Mutating a minibinder against a Pseudomonas syringae MazG protein

The target is the NTP pyrophosphohydrolase MazG putative catalytic core domain-containing protein from the Pseudomonas syringae group.

Target sequence: MAPIARQQERPLSLPEYALKASISYRFKNAPKALQVLRFGFFGEVGGLLSSVKKAERDRLEETQSEVAAEELGDALWYLIRAAAVLNFTPDEIGESCLKVLRQRFKERAPPAIATVNFRHIDALINSRRQEDGSSSRVVQLGALAHAAGVFCNMPEAQLHAGPTPTLRDHLGGLLAVTATVKMTP

Starting minibinder sequence: MPETEEGFQKQLPEIRKLFREELAKGIDPEEAAKIVIKKVGVAPQFHDRVLRRMLSFHLYLQATSQ

The predicted pose of the binder on its target:
Amino acid sequence: MAPIARQQERPLSLPEYALKASISYRFKNAPKALQVLRFGFFGEVGGLLSSVKKAERDRLEETQSEVAAEELGDALWYLIRAAAVLNFTPDEIGESCLKVLRQRFKERAPPAIATVNFRHIDALINSRRQEDGSSSRVVQLGALAHAAGVFCNMPEAQLHAGPTPTLRDHLGGLLAVTATVKMTP
Amino acid sequence: MPETEEGFQKQLPEIRKLFREELAKGIDPEEAAKIVIKKVGVAPQFHDRVLRRMLSFHLYLQATSQ
């Protein structure tokens, strides 16, 4: 029997995450899949904000951590599934996410990454914190809520125009904000 | 077995706790979620939601654990 191989020793790539997430996807060929997915993302972000508010009021430290992880997990699931329905590959969204984070960081263009994983994203966010410091949790939650609302309000014509660079970068930005909230204490 | 959204929401802490306990036994995440649905007594209209939420929760932990 292999020693307890920690799952964290090999991080899931975005393509691996997307494949596993597709197993639980039940909206195949649904007429309003994008509406369900966008509203689902928004709803999970709302649940996260509500959970944080309740935890501060009721001082539920351990439950707060698990509830936050669940809400972020659901939000991420909806985001990645929405990207798939919009015909983006996971690596396109991952590359766009890294691009968005680098622009905020004013980094030079780095070498291309063959396959994006969450460790790449987290490392870039951590690098920003070492140089610029981090925004407060309240600010990051507000940014996530704003981004979720923008996604919900996006015109149907823009969604049906196909996998355009503008839409790709919007989804990459959503991933960037979601990952930043994940890393904010 | 609660059939309202409010009642279901009150079940979630126990659902999460038992799900983690089943995972700690080495049980497959999908099977663990099904076991928890039975143990807690989750109303049928919520079964798919529990399955999706627990699977996405487990997957998130895998993807983000460092």
């Amino acid at each position: 029997m292999a020693p307890i191989a920690r799952q964290q020793e090999r991080p899931l790539s975005l393509p691996e995450y997307a494949l596993k997430a597709s197993i639980s996807y039940r909206f195949k060929n649904a007429p309003k899949a994008l509406q369900v997915l966008r509203f689902g993302f928004f709803g999970e972000v709302g649940g996260l904000l509500s959970s944080v508010k309740k935890a501060e009021r009721d001082r539920l430290e351990e439950t707060q951590s698990e509830v936050a992880a669940e809400e972020l997990g659901d939000a991420l699931w909806y985001l990645i599934r929405a990207a798939a329905v919009l015909n983006f590959t996971p690596d396109e969204i991952g590359e766009s996410c890294l691009k968005v984070l680098r622009q905020r960081f004013k980094e030079r263009a780095p070498p291309a990454i063959a396959t994006v994983n969450f460790r790449h994203i987290d490392a870039l966010i951590n690098s920003r914190r070492q140089e610029d410091g981090s925004s407060s949790r309240v600010v990051q939650l507000g940014a996530l809520a704003h981004a979720a609302g923008v996604f919900c309000n996006m015109p149907e014509a823009q969604l049906h125009a196909g996998p355009t660079p503008t839409l790709r970068d919007h989804l990459g930005g959503l991933l960037a904000v979601t990952a930043t909230v994940k890393m904010t204490p | 077995m609660p059939e309202t959204e409010e009642g279901f929401q009150k079940q979630l802490p126990e659902i999460r706790k038992l799900f983690r306990e089943e995972l700690a036994k080495g049980i497959d995440p999908e099977e663990a979620a099904k076991i928890v649905i039975k143990k807690v007594g989750v109303a049928p209209q919520f079964h798919d939601r529990v399955l999706r939420r627990m699977l996405s929760f487990h997957l998130y932990l895998q993807a983000t654990s460092q």

Every structure and binding outcome here is computed rather than measured.

Problem 1. After Tyr60Arg, is the binder predicted to bind the target more or less avidly?

Solution. Less avidly, it seems, so the starting design remains the current lead. Tyr60, in binder helix 3, rests against the target's Ala69, Leu72, Gly73 and Lys182. With arginine there, the binder cannot be placed reliably. This largely nonpolar patch probably suits an aromatic ring better than a flexible, charged chain.

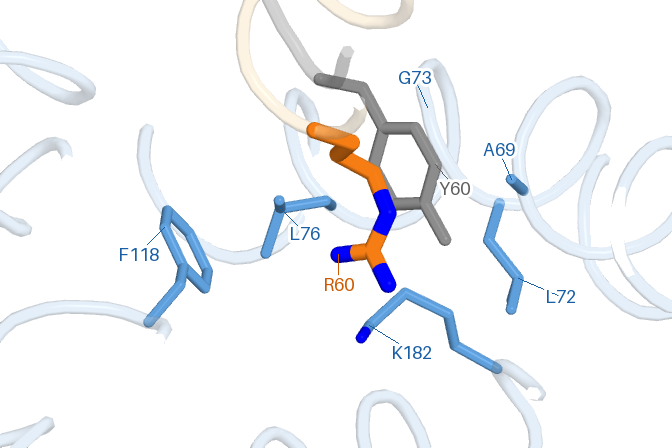
Tyr60Arg, with the old side chain gray, the new one orange, and target residues including Ala69, Leu72, Gly73 and Lys182 blue. Here and below, any dashes link polar atoms that lie close in one sampled model; the text follows the consensus of the predictions, so the two can differ.

Problem 2. Is predicted binding improved by Leu51Thr?

Solution. It appears not; little changes, and the current lead stays. Neither side chain at this helix 3 position keeps in touch with the target, which may be why a smaller, more polar residue is tolerated.

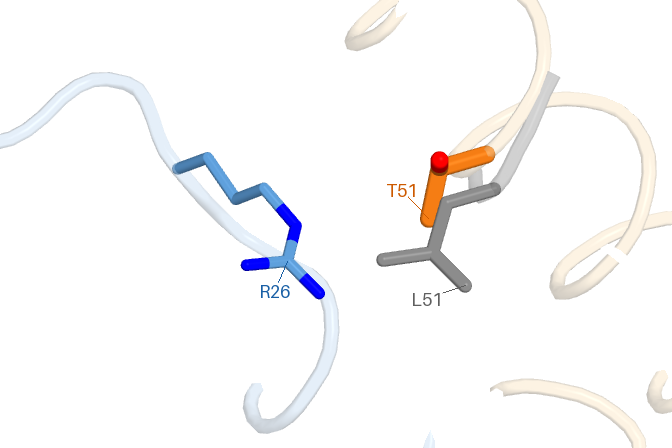
Leu51Thr, shown with target Arg26.

Problem 3. Could you tell me whether Arg52Pro improves the computed affinity?

Solution. Yes, computed affinity improves, and this mutant becomes the current lead. In helix 3, Arg52 forms salt bridges with target Glu44 and Asp74 and leans on Trp77 and Tyr78; proline instead meets target Ser24. Elsewhere, binder Gln62 gains a backbone-to-backbone hydrogen bond with target Leu12, binder Thr64 reaches target Phe118, and binder Arg53 loses its bridges to target Glu44 and Glu71. The helix may settle more favorably, although the contacts alone do not explain why the trade pays.

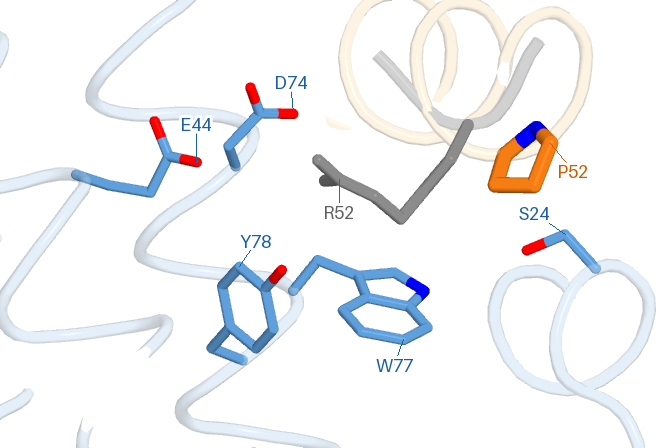
Arg52Pro, with target Ser24, Glu44, Asp74, Trp77 and Tyr78.

Problem 4. Relative to the current lead, is the Asp48Pro mutant modelled as a tighter or a looser binder?

Solution. Neither; modelled affinity roughly matches, and the mutation is dropped. Asp48, in helix 3, only grazes target Arg26, and proline makes no lasting contact, so there seems little to lose.

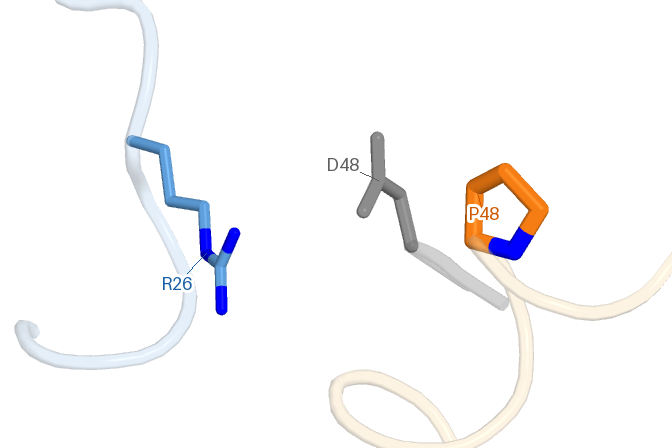
Asp48Pro, shown with target Arg26.

Problem 5. With Leu59Gly, Tyr60Ser and Gln62Ser together, would you expect a stronger or weaker binder?

Solution. Far weaker, by prediction, so the current lead stands. All three sit in helix 3. Leu59 lies against target Tyr17, Lys20 and Ala21, Tyr60 covers the patch around target Leu72, and Gln62 holds target Leu12. The mutant has no dependable placement. Smaller side chains presumably sacrifice packing, and glycine may loosen the helix, but their separate effects are unknown.

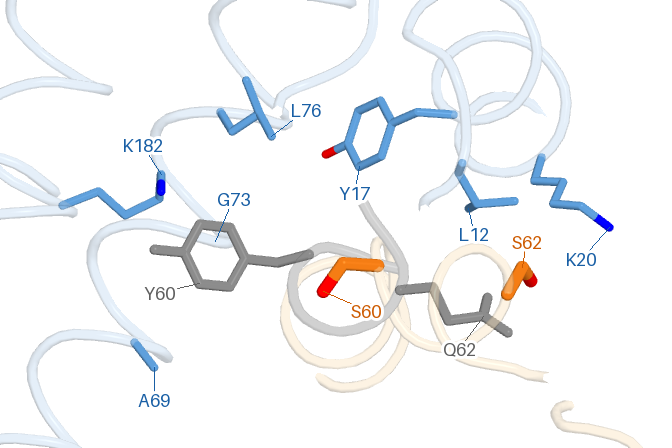
Tyr60Ser and Gln62Ser, with the mutant laid onto the earlier design's pose, amid target residues including Leu12, Ala69, Gly73 and Lys182.

Problem 6. After Ser56Tyr, Leu59Val and Tyr60Lys, is predicted binding more or less avid?

Solution. Much less avid, it seems, and none is kept. The binder adopts a different pose. In the current lead, Ser56 of helix 3 hydrogen-bonds to target Asp74 and touches Trp77; Tyr56 instead lies on target Leu72, Gly73, Leu76 and Phe118. Val59 leaves the target's Tyr17 patch for its Leu12 and Phe118. Lys60 abandons the tyrosine's site to pair with target Asp122, hydrogen-bond to the Ala179 backbone and touch Met183. These new contacts apparently cannot replace the original fit.

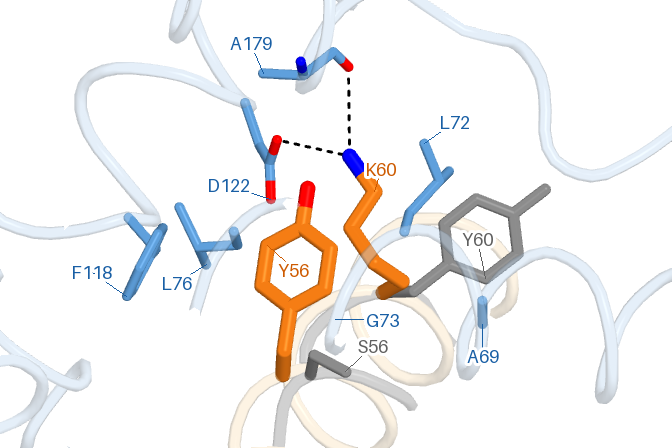
Tyr60Lys and Ser56Tyr, with the old binder laid onto the new pose, amid target residues including Leu72, Phe118, Asp122 and Ala179.

Problem 7. Is the binder's predicted affinity improved by Ser56His?

Solution. It appears so, and this mutant becomes the current lead. Serine hydrogen-bonds only to target Asp74 while touching Trp77. Histidine both hydrogen-bonds to and nestles against target Ser24, Asp74 and Trp77. Its ring can donate and accept hydrogen bonds, and probably fills this partly polar site more completely.

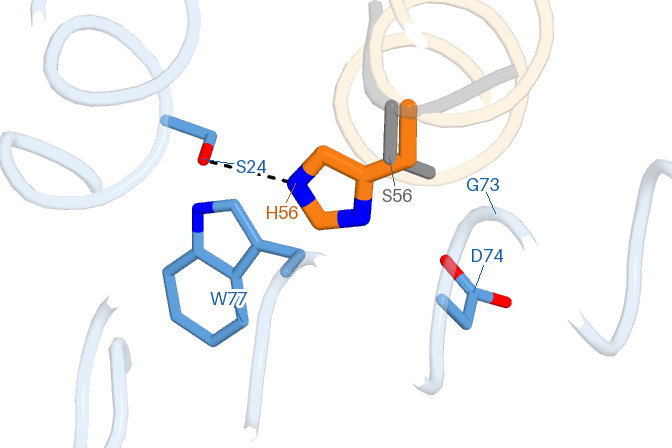
Ser56His, with target Ser24, Gly73, Asp74 and Trp77.

Problem 8. Can you say whether Pro52Arg improves the computed affinity?

Solution. No, computed affinity is steady, so proline stays. In the current lead, Pro52 touches target Phe27, whereas the restored arginine finds no stable partner. Binder Arg53 gains a bridge to target Glu44 and packing against Asp74, but binder Arg16 loses its bridge to target Glu66, and binder Leu55 leaves target Ile23. These shifts may cancel. Proline's earlier advantage seems to depend on its surroundings, which now include His56.

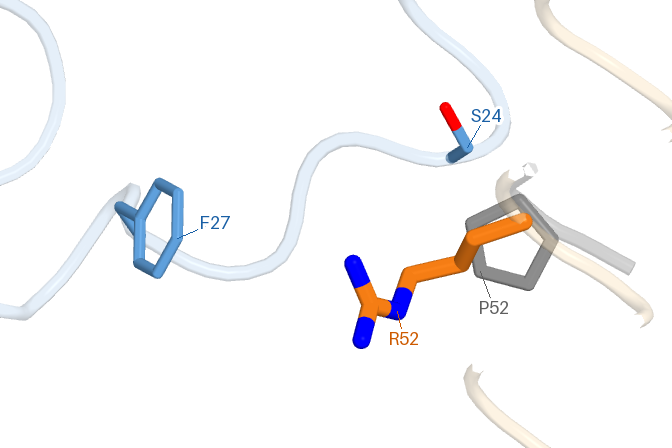
Pro52Arg, with target Ser24 and Phe27.

Problem 9. Relative to the current lead, is the Arg53Tyr mutant predicted to be tighter or looser?

Solution. Looser in the prediction, so arginine is retained. From helix 3, Arg53 forms a salt bridge with target Glu70, while tyrosine holds no lasting contact. A neutral ring is probably a poor substitute for a positive charge beside this acidic stretch.

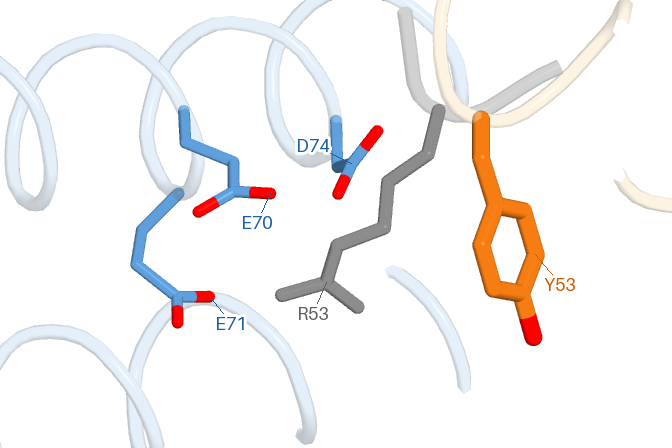
Arg53Tyr, with target Glu70, Glu71 and Asp74.

Problem 10. If Arg20His were made, would you expect a stronger or weaker binder?

Solution. Neither; predicted binding is comparable, and the current lead stays. Arg20, in helix 1, bridges to target Glu66. Histidine loses that link, while binder Pro29 picks up contact with target Ile23. Either the bridge contributes little or the new packing offsets its loss.

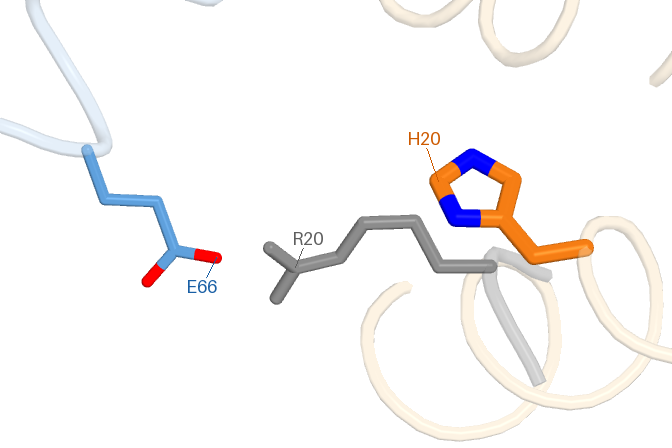
Arg20His, shown with target Glu66.

Problem 11. After Arg20Pro, does the modelled binder bind more or less avidly?

Solution. Apparently neither; modelled binding looks unchanged, and Arg20 remains. Again the bridge to target Glu66 disappears and binder Pro29 meets target Ile23. Even proline, which often disturbs helices, is tolerated, suggesting that this position demands little.

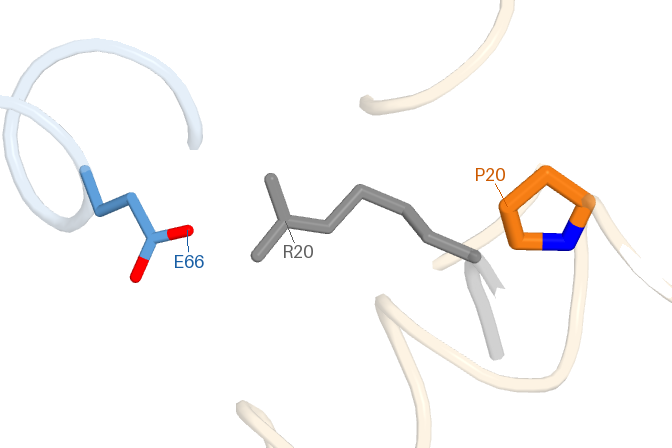
Arg20Pro, shown with target Glu66.

Problem 12. Is predicted binding improved by combining Arg20His, Met54Tyr and Tyr60Asn?

Solution. It appears not; predicted binding worsens greatly, and all three are dropped. In the current lead, Arg20 pairs with target Glu66, Met54 of helix 3 brushes target Glu70, and Tyr60 covers its nonpolar patch. No trustworthy arrangement emerges for the mutant. Arg20His alone is tolerated, so losing the ring at 60 is a plausible cause, though the bulkier Tyr54 may contribute.

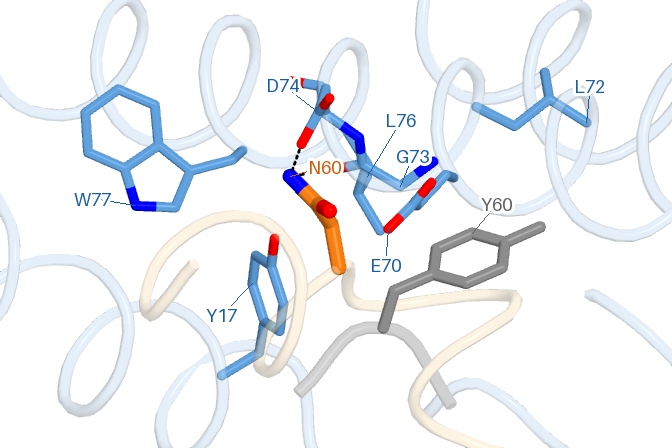
Tyr60Asn, with target residues including Leu72, Gly73 and Leu76.

Problem 13. Would you tell me whether the binder mutation Leu12Lys improves the computed affinity?

Solution. Yes, computed affinity improves, making this mutant the current lead. Binder Leu12, in helix 1, scarcely reaches target Glu70. Lysine lies along that glutamate and forms a salt bridge with it, while binder Arg20 and Arg53 lose their bridges to target Glu66 and Glu70, respectively. A long, positive side chain likely complements this acidic surface better than leucine does.

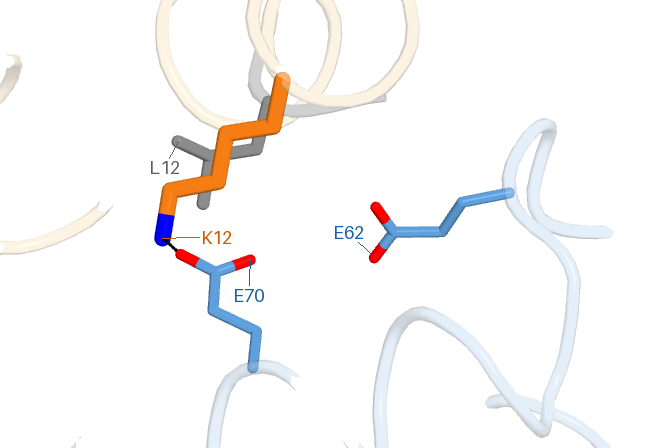
Binder Leu12Lys, with target Glu62 and Glu70.

Problem 14. Relative to the current lead, is the mutant with Phe57Lys, Tyr60Phe and Ala63Leu modelled as tighter or looser?

Solution. Looser, as modelled, so these helix 3 mutations are not kept. Lys57 preserves phenylalanine's contact with target Ala69 and Glu70 and adds bridges to Glu66 and Glu70. Phe60 keeps the tyrosine's partners and adds target Leu76. Leu63 extends beyond target Phe118 to Leu12, Leu14 and Tyr17. Meanwhile, binder Lys12 loses target Glu70, binder Arg16 and Arg53 settle against it, and binder Arg20 replaces Arg16 in bridging target Glu66. Lys57 may compete with Lys12 for the same acid, but no single mutation can be blamed.

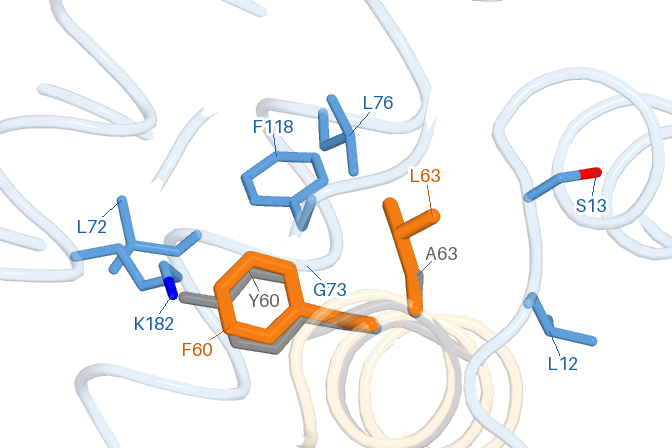
Tyr60Phe and Ala63Leu, with target residues including Leu12, Leu72, Leu76 and Phe118.

Problem 15. With Leu23Thr, Pro52Arg and Ser65Gly, would you expect a stronger or weaker binder?

Solution. Stronger, by prediction, and all three are carried forward. Position 23, in helix 1, has no persistent target contact before or after. Pro52 skims target Ser24, while Arg52 has no steady partner. Loop position 65 grazes target Pro11 either way. Elsewhere, binder Arg16 and Arg53 gain packing against target Glu70 as binder Lys12 loses it, and the bridge to target Glu66 passes from binder Arg16 to Arg20. The mutated residues' contacts do not explain the gain, and none earns individual credit.

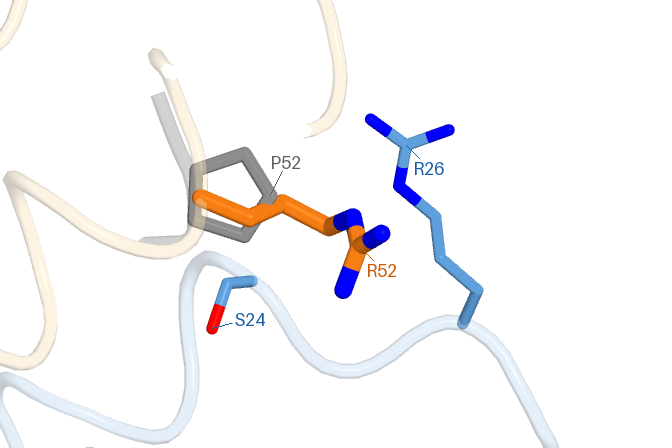
Pro52Arg, with target Ser24 and Arg26.

This last mutant is the best overall, with predicted binding far better than the start's and a confidently modelled interface. It carries Leu12Lys, Leu23Thr, Ser56His and Ser65Gly, with position 52 back at arginine.

Final sequence: MPETEEGFQKQKPEIRKLFREETAKGIDPEEAAKIVIKKVGVAPQFHDRVLRRMLHFHLYLQATGQ

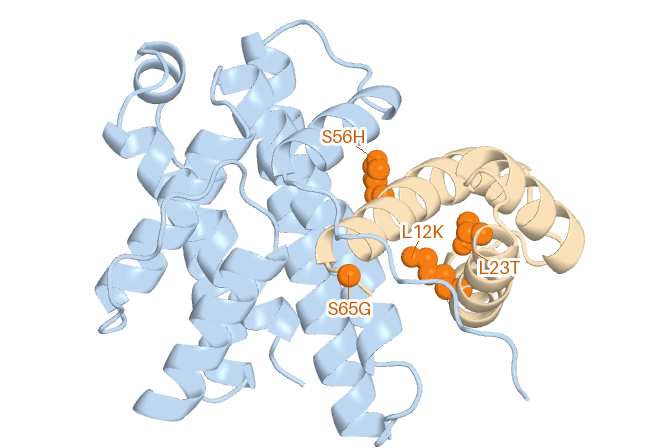
The final complex, with the target pale blue, the binder pale orange, and side chains that differ from the start as orange spheres.

For this target, the predictions favor an interface built on binder helix 3. Keep Tyr60 on the patch around target Leu72, Phe57 against target Ala69 and Glu70, and nonpolar Leu59 against target Tyr17, Lys20 and Ala21. Position 56 favors histidine, hydrogen-bonding to target Ser24, Asp74 and Trp77. At the helix's end, Gln62 meets target Leu12, while Ala63 and Thor64 rest on target Phe118.

The target's acidic surface around Glu70 favors long, positive side chains at binder positions 12 and 53, joined by Arg16. Binder positions 20, 48 and 51 tolerate the substitutions tried. The predictions argue against charged or small polar residues at 60, replacing Arg53 with a neutral ring, and assuming that extra salt bridges always help.